The surface covered by this nanobody was a patch of helices and adjoining loops on an immunoglobulin super DCC subclass member from Perkinsus olseni, where exposed leucines and valines lay among charged side chains.

Target sequence: MYFFVNALVIALVAANNACNDVDKNTINGQLFPGYLWHCSKDALLAPKKLIPKCLEEGCGLTDKCAQCFGDFGQCGLSCVEQCLVKPSDPACKACMDKNNCNAPLLTCTGLSQIMPAPTKVSMQCK

Starting nanobody: EVQLVESGGGLVQPGGSLRLSCAASGFTSSLRFMGWFRQAPGQEREFVALIFVGGGPADYSDSAKGRFTISRDNAKNTVYLQMNSLKPEDTGVYFCAALDKEYRGSISEDTLYWGQGTQVTVSS

In silico complex, binder last:
């Protein structure tokens, strides 16, 4: 629910910054990109549903923050050939950008930049 | 109509091996990828292994990596899953799946072609 306040400098704050400071600290951790890769492979048939569960259980992300990555994974299904086996390949980033997957992730999470692409899968988030 | 026919399932002891086959027929164009998914009773169907028809390395679920190998016979549109070091956790119905080369949308159970499945049981 959005509230409008009067014309003083208090601007309407959109709800598109879904990750709190604890979420962002976890996402910026060294193991998070590799754990997200793990979750994404497991959730191949239903990324919007299953990636958030994987991140909530393994990383402790809040639900709205984890949903950002579900949407990111769903968008990334157009780039399976480029990303699934080697997310660090420049072709993966190029495909994700072409399909407009990266910018909405930044808007949804409130991160200033995309996590580095993993070179190793991680079975642990932290 | 595209049809996928799996074979090679069976009962095996822990530590054993099985080789699954999936033959694709009835298509007029190429496939984008073929792969294997599995389903244990009461659980959702999960990814096991996938190979792209146009080339590139195969990919595996983390539980399969190092134990399972997917391979493809291009001349016959057949994929194989060599499963080694089998564990009771590998028990389930193994489904072959394929995606049409021309499909560009999101991958889901509704967008894949599926075989009927082959049972793999790992038990002492």
């Amino acid at each position: 629910m959005y509230f409008f306040v009067n014309a003083l400098v208090i601007a309407l704050v959109a709800a598109n910054n879904a990750c709190n400071d604890v979420d962002k600290n976890t996402i910026n951790g060294q193991l998070f990109p590799g754990y997200l890769w793990h979750c994404s492979k497991d959730a191949l048939l239903a990324p919007k549903k299953l990636i958030p569960k994987c991140l909530e259980e393994g990383c402790g992300l809040t639900d709205k923050c984890a949903q950002c990555f579900g949407d990111f994974g769903q968008c990334g299904l157009s780039c399976v050939e480029q990303c699934l086996v080697k997310p660090s390949d420049p072709a993966c980033k190029a495909c994700m950008d072409k399909n407009n997957c990266n910018a909405p992730l930044l808007t949804c999470t409130g991160l200033s930049q995309i996590m580095p692409a993993p070179t190793k899968v991680s079975m642990q988030c932290k | 109509e595209v049809q996928l026919v799996e074979s090679g399932g069976g009962l095996v002891q822990p530590g054993g091996s099985l080789r699954l086959s999936c033959a694709a027929s009835g298509f007029t164009s190429s496939l984008r990828f073929m792969g294997w998914f599995r389903q244990a009773p009461g659980q959702e169907r999960e990814f096991v292994a996938l190979i792209f028809v146009g080339g590139g390395p195969a990919d595996y679920s983390d539980s399969a990596k190092g134990r399972f190998t997917i391979s493809r016979d291009n001349a016959k549109n057949t994929v194989y899953l060599q499963m080694n070091s089998l564990k009771p956790e590998d028990t389930g119905v193994y489904f072959c799946a394929a995606l049409d080369k021309e499909y560009r949308g999101s991958i889901s159970e509704d967008t894949l072609y599926w075989g009927q499945g082959t049972q793999v049981t790992v038990s002492s």

All structures and binding outcomes here were computed, and none came from an assay. Numbering is sequential along each chain rather than by an antibody scheme.

At the start, the binder's framework and CDR3 covered target L44 and L45, while CDR2 lay across target V80, E81, L84 and V85. Binder R32, E44 and D62 formed salt bridges with target E81, K49 and K41, respectively. Each step changed the parent, meaning the best nanobody up to that point.

The first step was S to G at position 108 in CDR3, where the serine grazed target L45. Predicted binding dropped. The variant could not be placed reliably on the target, and so faint a contact hardly explained the loss, though glycine may have loosened the loop.

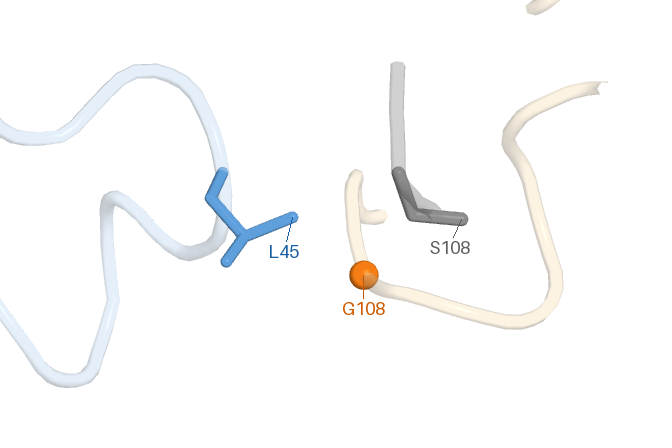
S to G at position 108 beside target L45, with the old side chain in gray, the new in orange and the target in blue. Only one of the repeated predictions is pictured each time, with dashes for its possible hydrogen bonds; the description keeps to bonds found in a majority of the models.

Next came P to I at position 57 in CDR2, with S to D at position 108. The proline had rested against target V85, and the serine near target L45. The computed verdict was impairment. No dependable pose emerged, and neither change could be blamed alone.

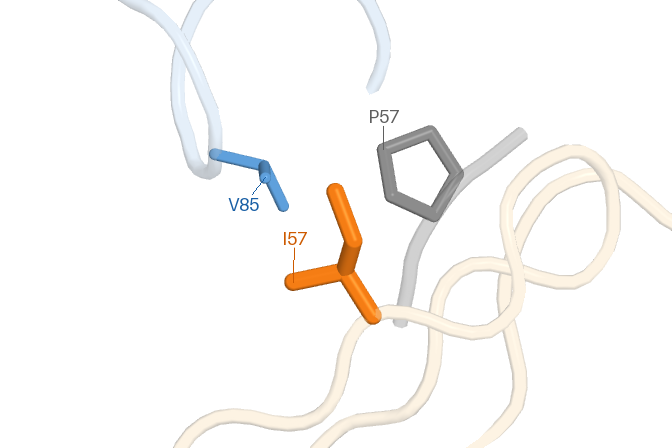
P to I at position 57, beside target V85.

P to T at position 57, again opposite target V85, was paired with S to R at position 106, a CDR3 serine that skimmed target Q74 and L77. The swap left a weaker predicted binder. Its placement was uncertain, so contacts offered no explanation.

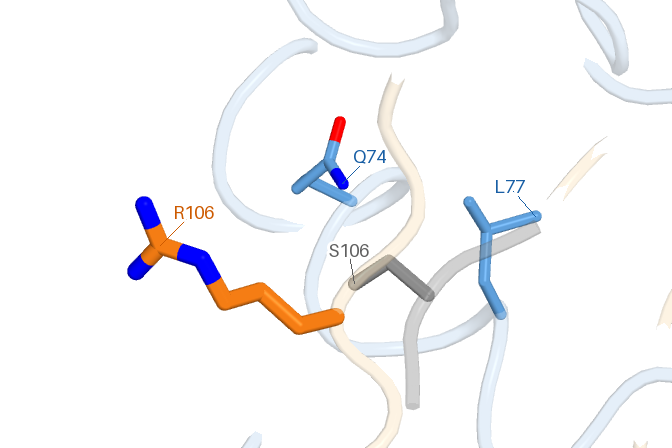
S to R at position 106, with target Q74 and L77.

R to K at position 32 in CDR1 replaced the salt-bridge partner of target E81. Modelled affinity came out lower, with no clear binding mode. Since lysine kept the charge, arginine's reach or its forked hydrogen-bonding group probably mattered in this parent.

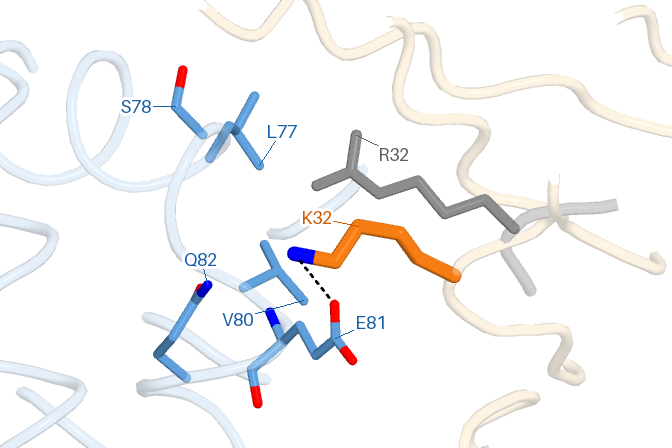
R to K at position 32, with target L77, S78, V80, E81 and Q82.

F to Y at position 52 in CDR2 added a hydroxyl to the ring lying against target V80 and E81. The prediction was reduced binding. The new contacts could not be trusted, but the site may have had little tolerance for an added polar group.

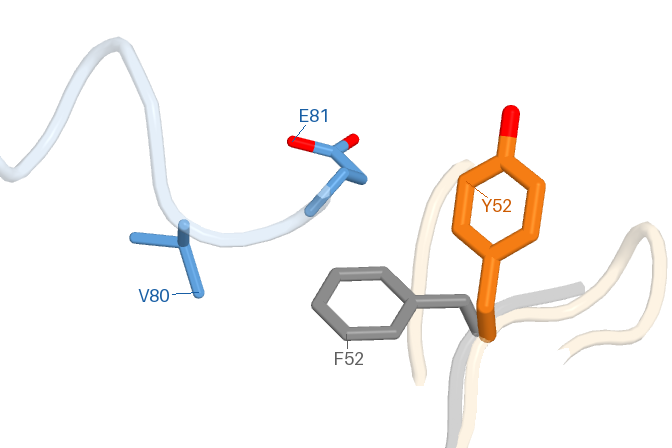
F to Y at position 52, overlaid on the parent's pose, with target V80 and E81.

A to G at position 58 in CDR2 came with S to R at position 108. The old residues had only brushed target V85 and L45, respectively. Binding fell in the model, and the pose was unsettled. Added flexibility or a charge near leucine could have been responsible.

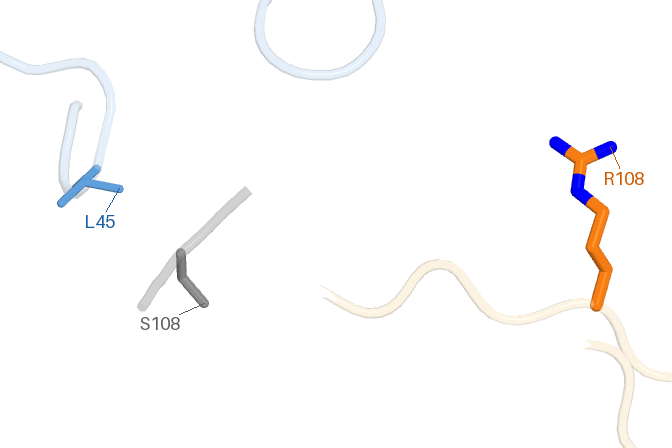
S to R at position 108, overlaid on the parent's pose, with target L45.

R to N at position 32 put a short, neutral amide in place of the arginine paired with target E81. The predicted result was impaired binding. There was no reliable complex to inspect, but asparagine could not have kept the salt bridge, a plausible cost.

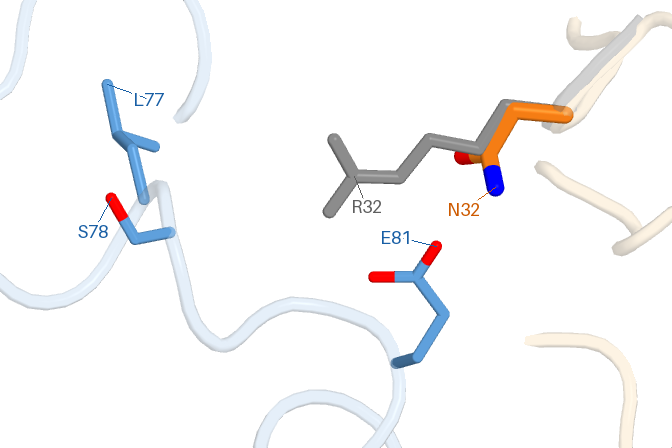
R to N at position 32, overlaid on the parent's pose, with target L77, S78 and E81.

L to V at position 50 in CDR2 and I to F at position 107 in CDR3 altered side chains touching target L84 and V80, respectively. Together they made a weaker binder by prediction, with no convincing pose. Shrinking one hydrophobic residue while enlarging the other may have spoiled the fit.

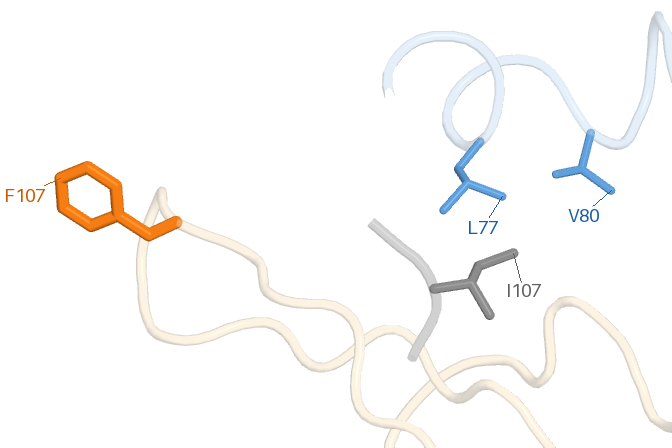
I to F at position 107, overlaid on the parent's pose, with target L77 and V80.

R to L at position 32 and S to D at position 108 replaced the partner of target E81 and the serine bordering target L45. Computed affinity was lower, and the geometry uncertain. Either removing the salt bridge or bringing a carboxylate near leucine might have hurt.

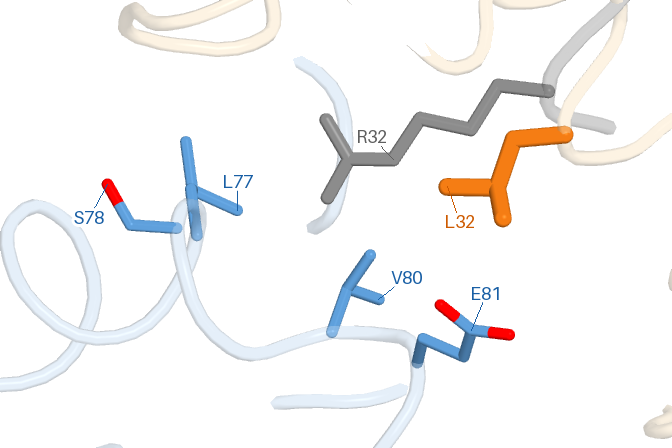
R to L at position 32, with target L77, S78, V80 and E81.

D to M at position 59 in CDR2 accompanied S to L at position 106. The aspartate had lain against target V85, and the serine at the fringe of target Q74 and L77. Predicted binding was about the same, so the parent stayed. Binder M59 reached target L84 as well as V85, while binder L106 remained peripheral. The backbone hydrogen bond from binder Y60 to target K41 disappeared. Gains and losses may have cancelled.

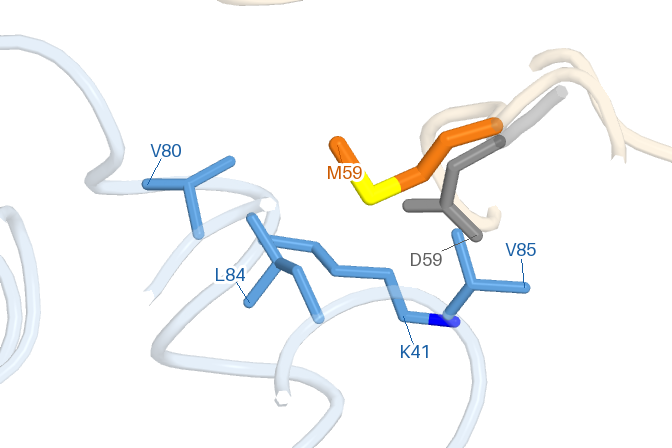
D to M at position 59, with target K41, V80, L84 and V85.

R to H at position 32 was combined with S to G at position 108, at the contacts with target E81 and L45. Modelled binding declined, without a well-defined pose. The glycine had already been unfavorable alone, and a largely neutral histidine was unlikely to preserve the salt bridge.

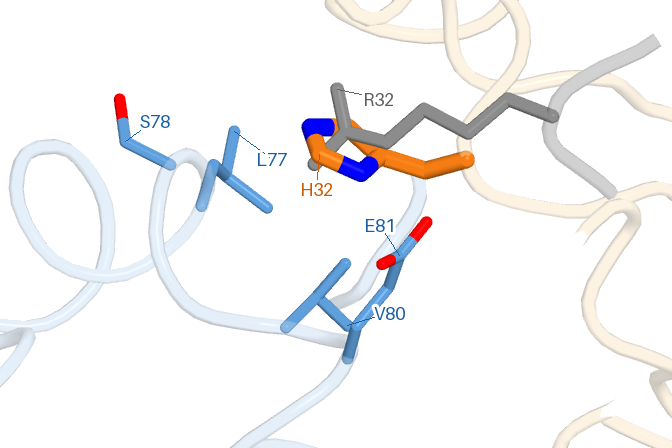
R to H at position 32, with target L77, S78, V80 and E81.

D to L at position 59 changed only the aspartate against target V85. The computed verdict was improvement, and this variant became the parent. The leucine contacted target K41, L84 and V85, although binder Y60 again lost its backbone hydrogen bond. A nonpolar side chain probably suited this greasy patch better than a carboxylate. Methionine had offered similar chemistry, but lacked the K41 contact and came with a second change.

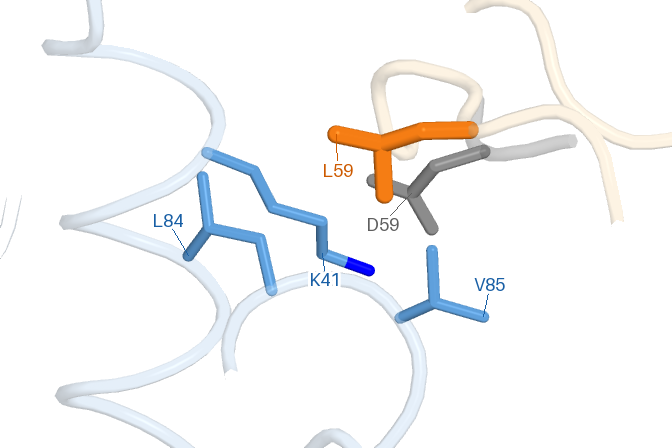
D to L at position 59, with target K41, L84 and V85.

R to W at position 32 was then made with F to M at position 52. The arginine had both leaned on and paired with target E81, and the phenylalanine had covered target V80 and E81. The substitutions left a far weaker predicted binder that could not be placed with confidence. Disturbing two contacts around the same glutamate may have compounded the cost.

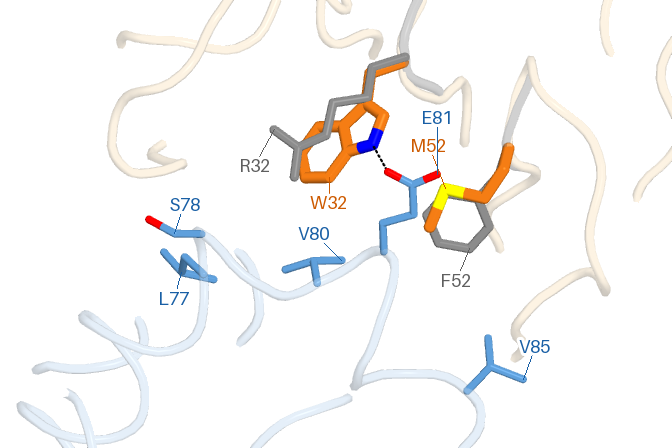
R to W at position 32 and F to M at position 52, with target L77, S78, V80, E81 and V85.

G to S at position 55 and P to V at position 57 both fell in CDR2. The glycine had made no consistent contact, while the proline sat against target V85. Predicted affinity was much higher, and both changes were carried forward. Binder S55 hydrogen-bonded to target E81, binder V57 kept the V85 contact, and binder R32 lost its salt bridge. The new bond, a backbone freed from proline, or both could have helped, though the earlier pairs suggested that removing proline was no guarantee.

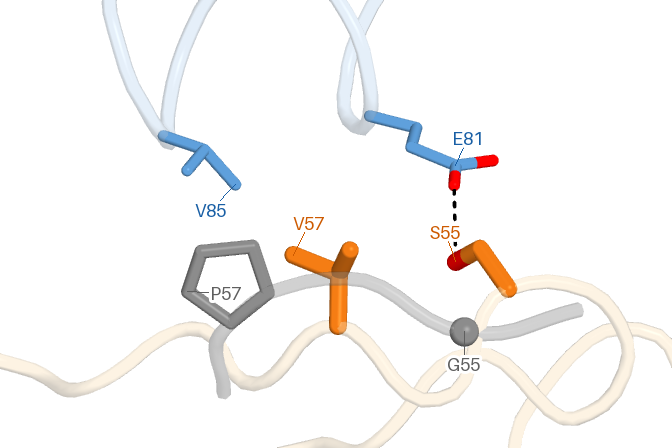
G to S at position 55 and P to V at position 57, with target E81 and V85.

R to Y at position 32 came with L to M at position 112 in CDR3. By now the arginine had no stable target contact, and the leucine only grazed target L45. The prediction was enhanced binding, making this the new parent. Binder Y32 lightly touched target E81, and binder M112 stayed marginal at L45, so contacts did not explain the gain. Arginine had perhaps become replaceable once its salt bridge was gone.

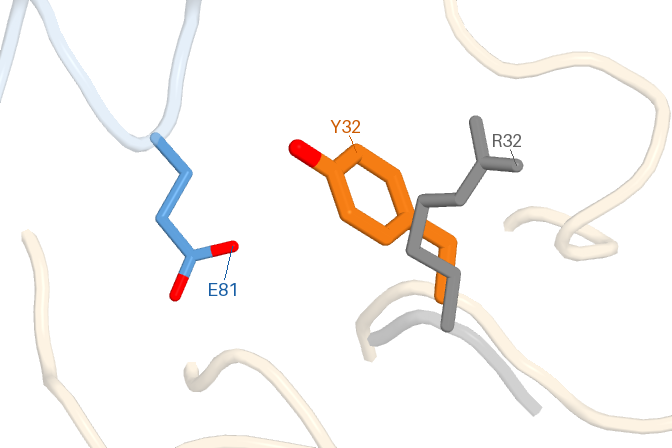
R to Y at position 32, beside target E81.

F to N at position 52 and S to W at position 108 replaced the ring on target V80 and E81 and the serine near target L45. Binding fell sharply in the model, and the parent was kept. No trustworthy pose remained; lost aromatic packing and a crowded CDR3 were both possible causes.

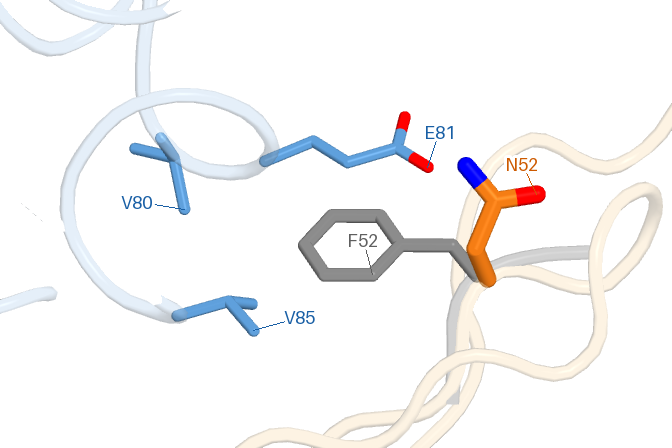
F to N at position 52, overlaid on the parent's pose, with target V80, E81 and V85.

The best design overall carried Y32, S55, V57, L59 and M112. It ranked far above the start in predicted binding, with a confidently modelled interface.

Final sequence: EVQLVESGGGLVQPGGSLRLSCAASGFTSSLYFMGWFRQAPGQEREFVALIFVGSGVALYSDSAKGRFTISRDNAKNTVYLQMNSLKPEDTGVYFCAALDKEYRGSISEDTMYWGQGTQVTVSS

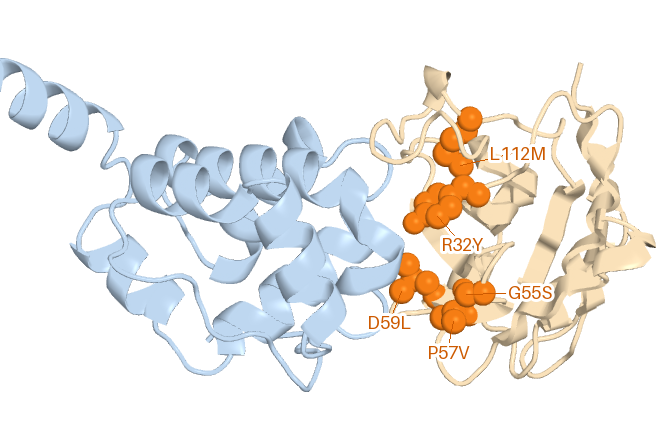
The whole final complex, with the target in pale blue, the binder in pale orange and side chains differing from the start as orange spheres.

For this target, the predictions favored nonpolar cover over the exposed leucines and valines: binder F52 on target V80 and neighboring E81, binder V57 on V85, and binder L59 on L84 and V85. Of these, single changes supported phenylalanine at 52 and leucine at 59. Binder F37 and W114 covered target L45, binder F47 met L44, and binder I107 spanned L44 and L77, although none was tested alone.

The favored design also gave the target's charges polar partners. Binder S55 hydrogen-bonded to target E81, and the unvaried acids E44 and D62 paired with target K49 and K41, with D62 also bonding to target H38. The predictions argued against replacing binder F52, or removing binder R32 while it still held E81. They also favored keeping serine at 108, since every variant that changed it fared worse despite its slight contact.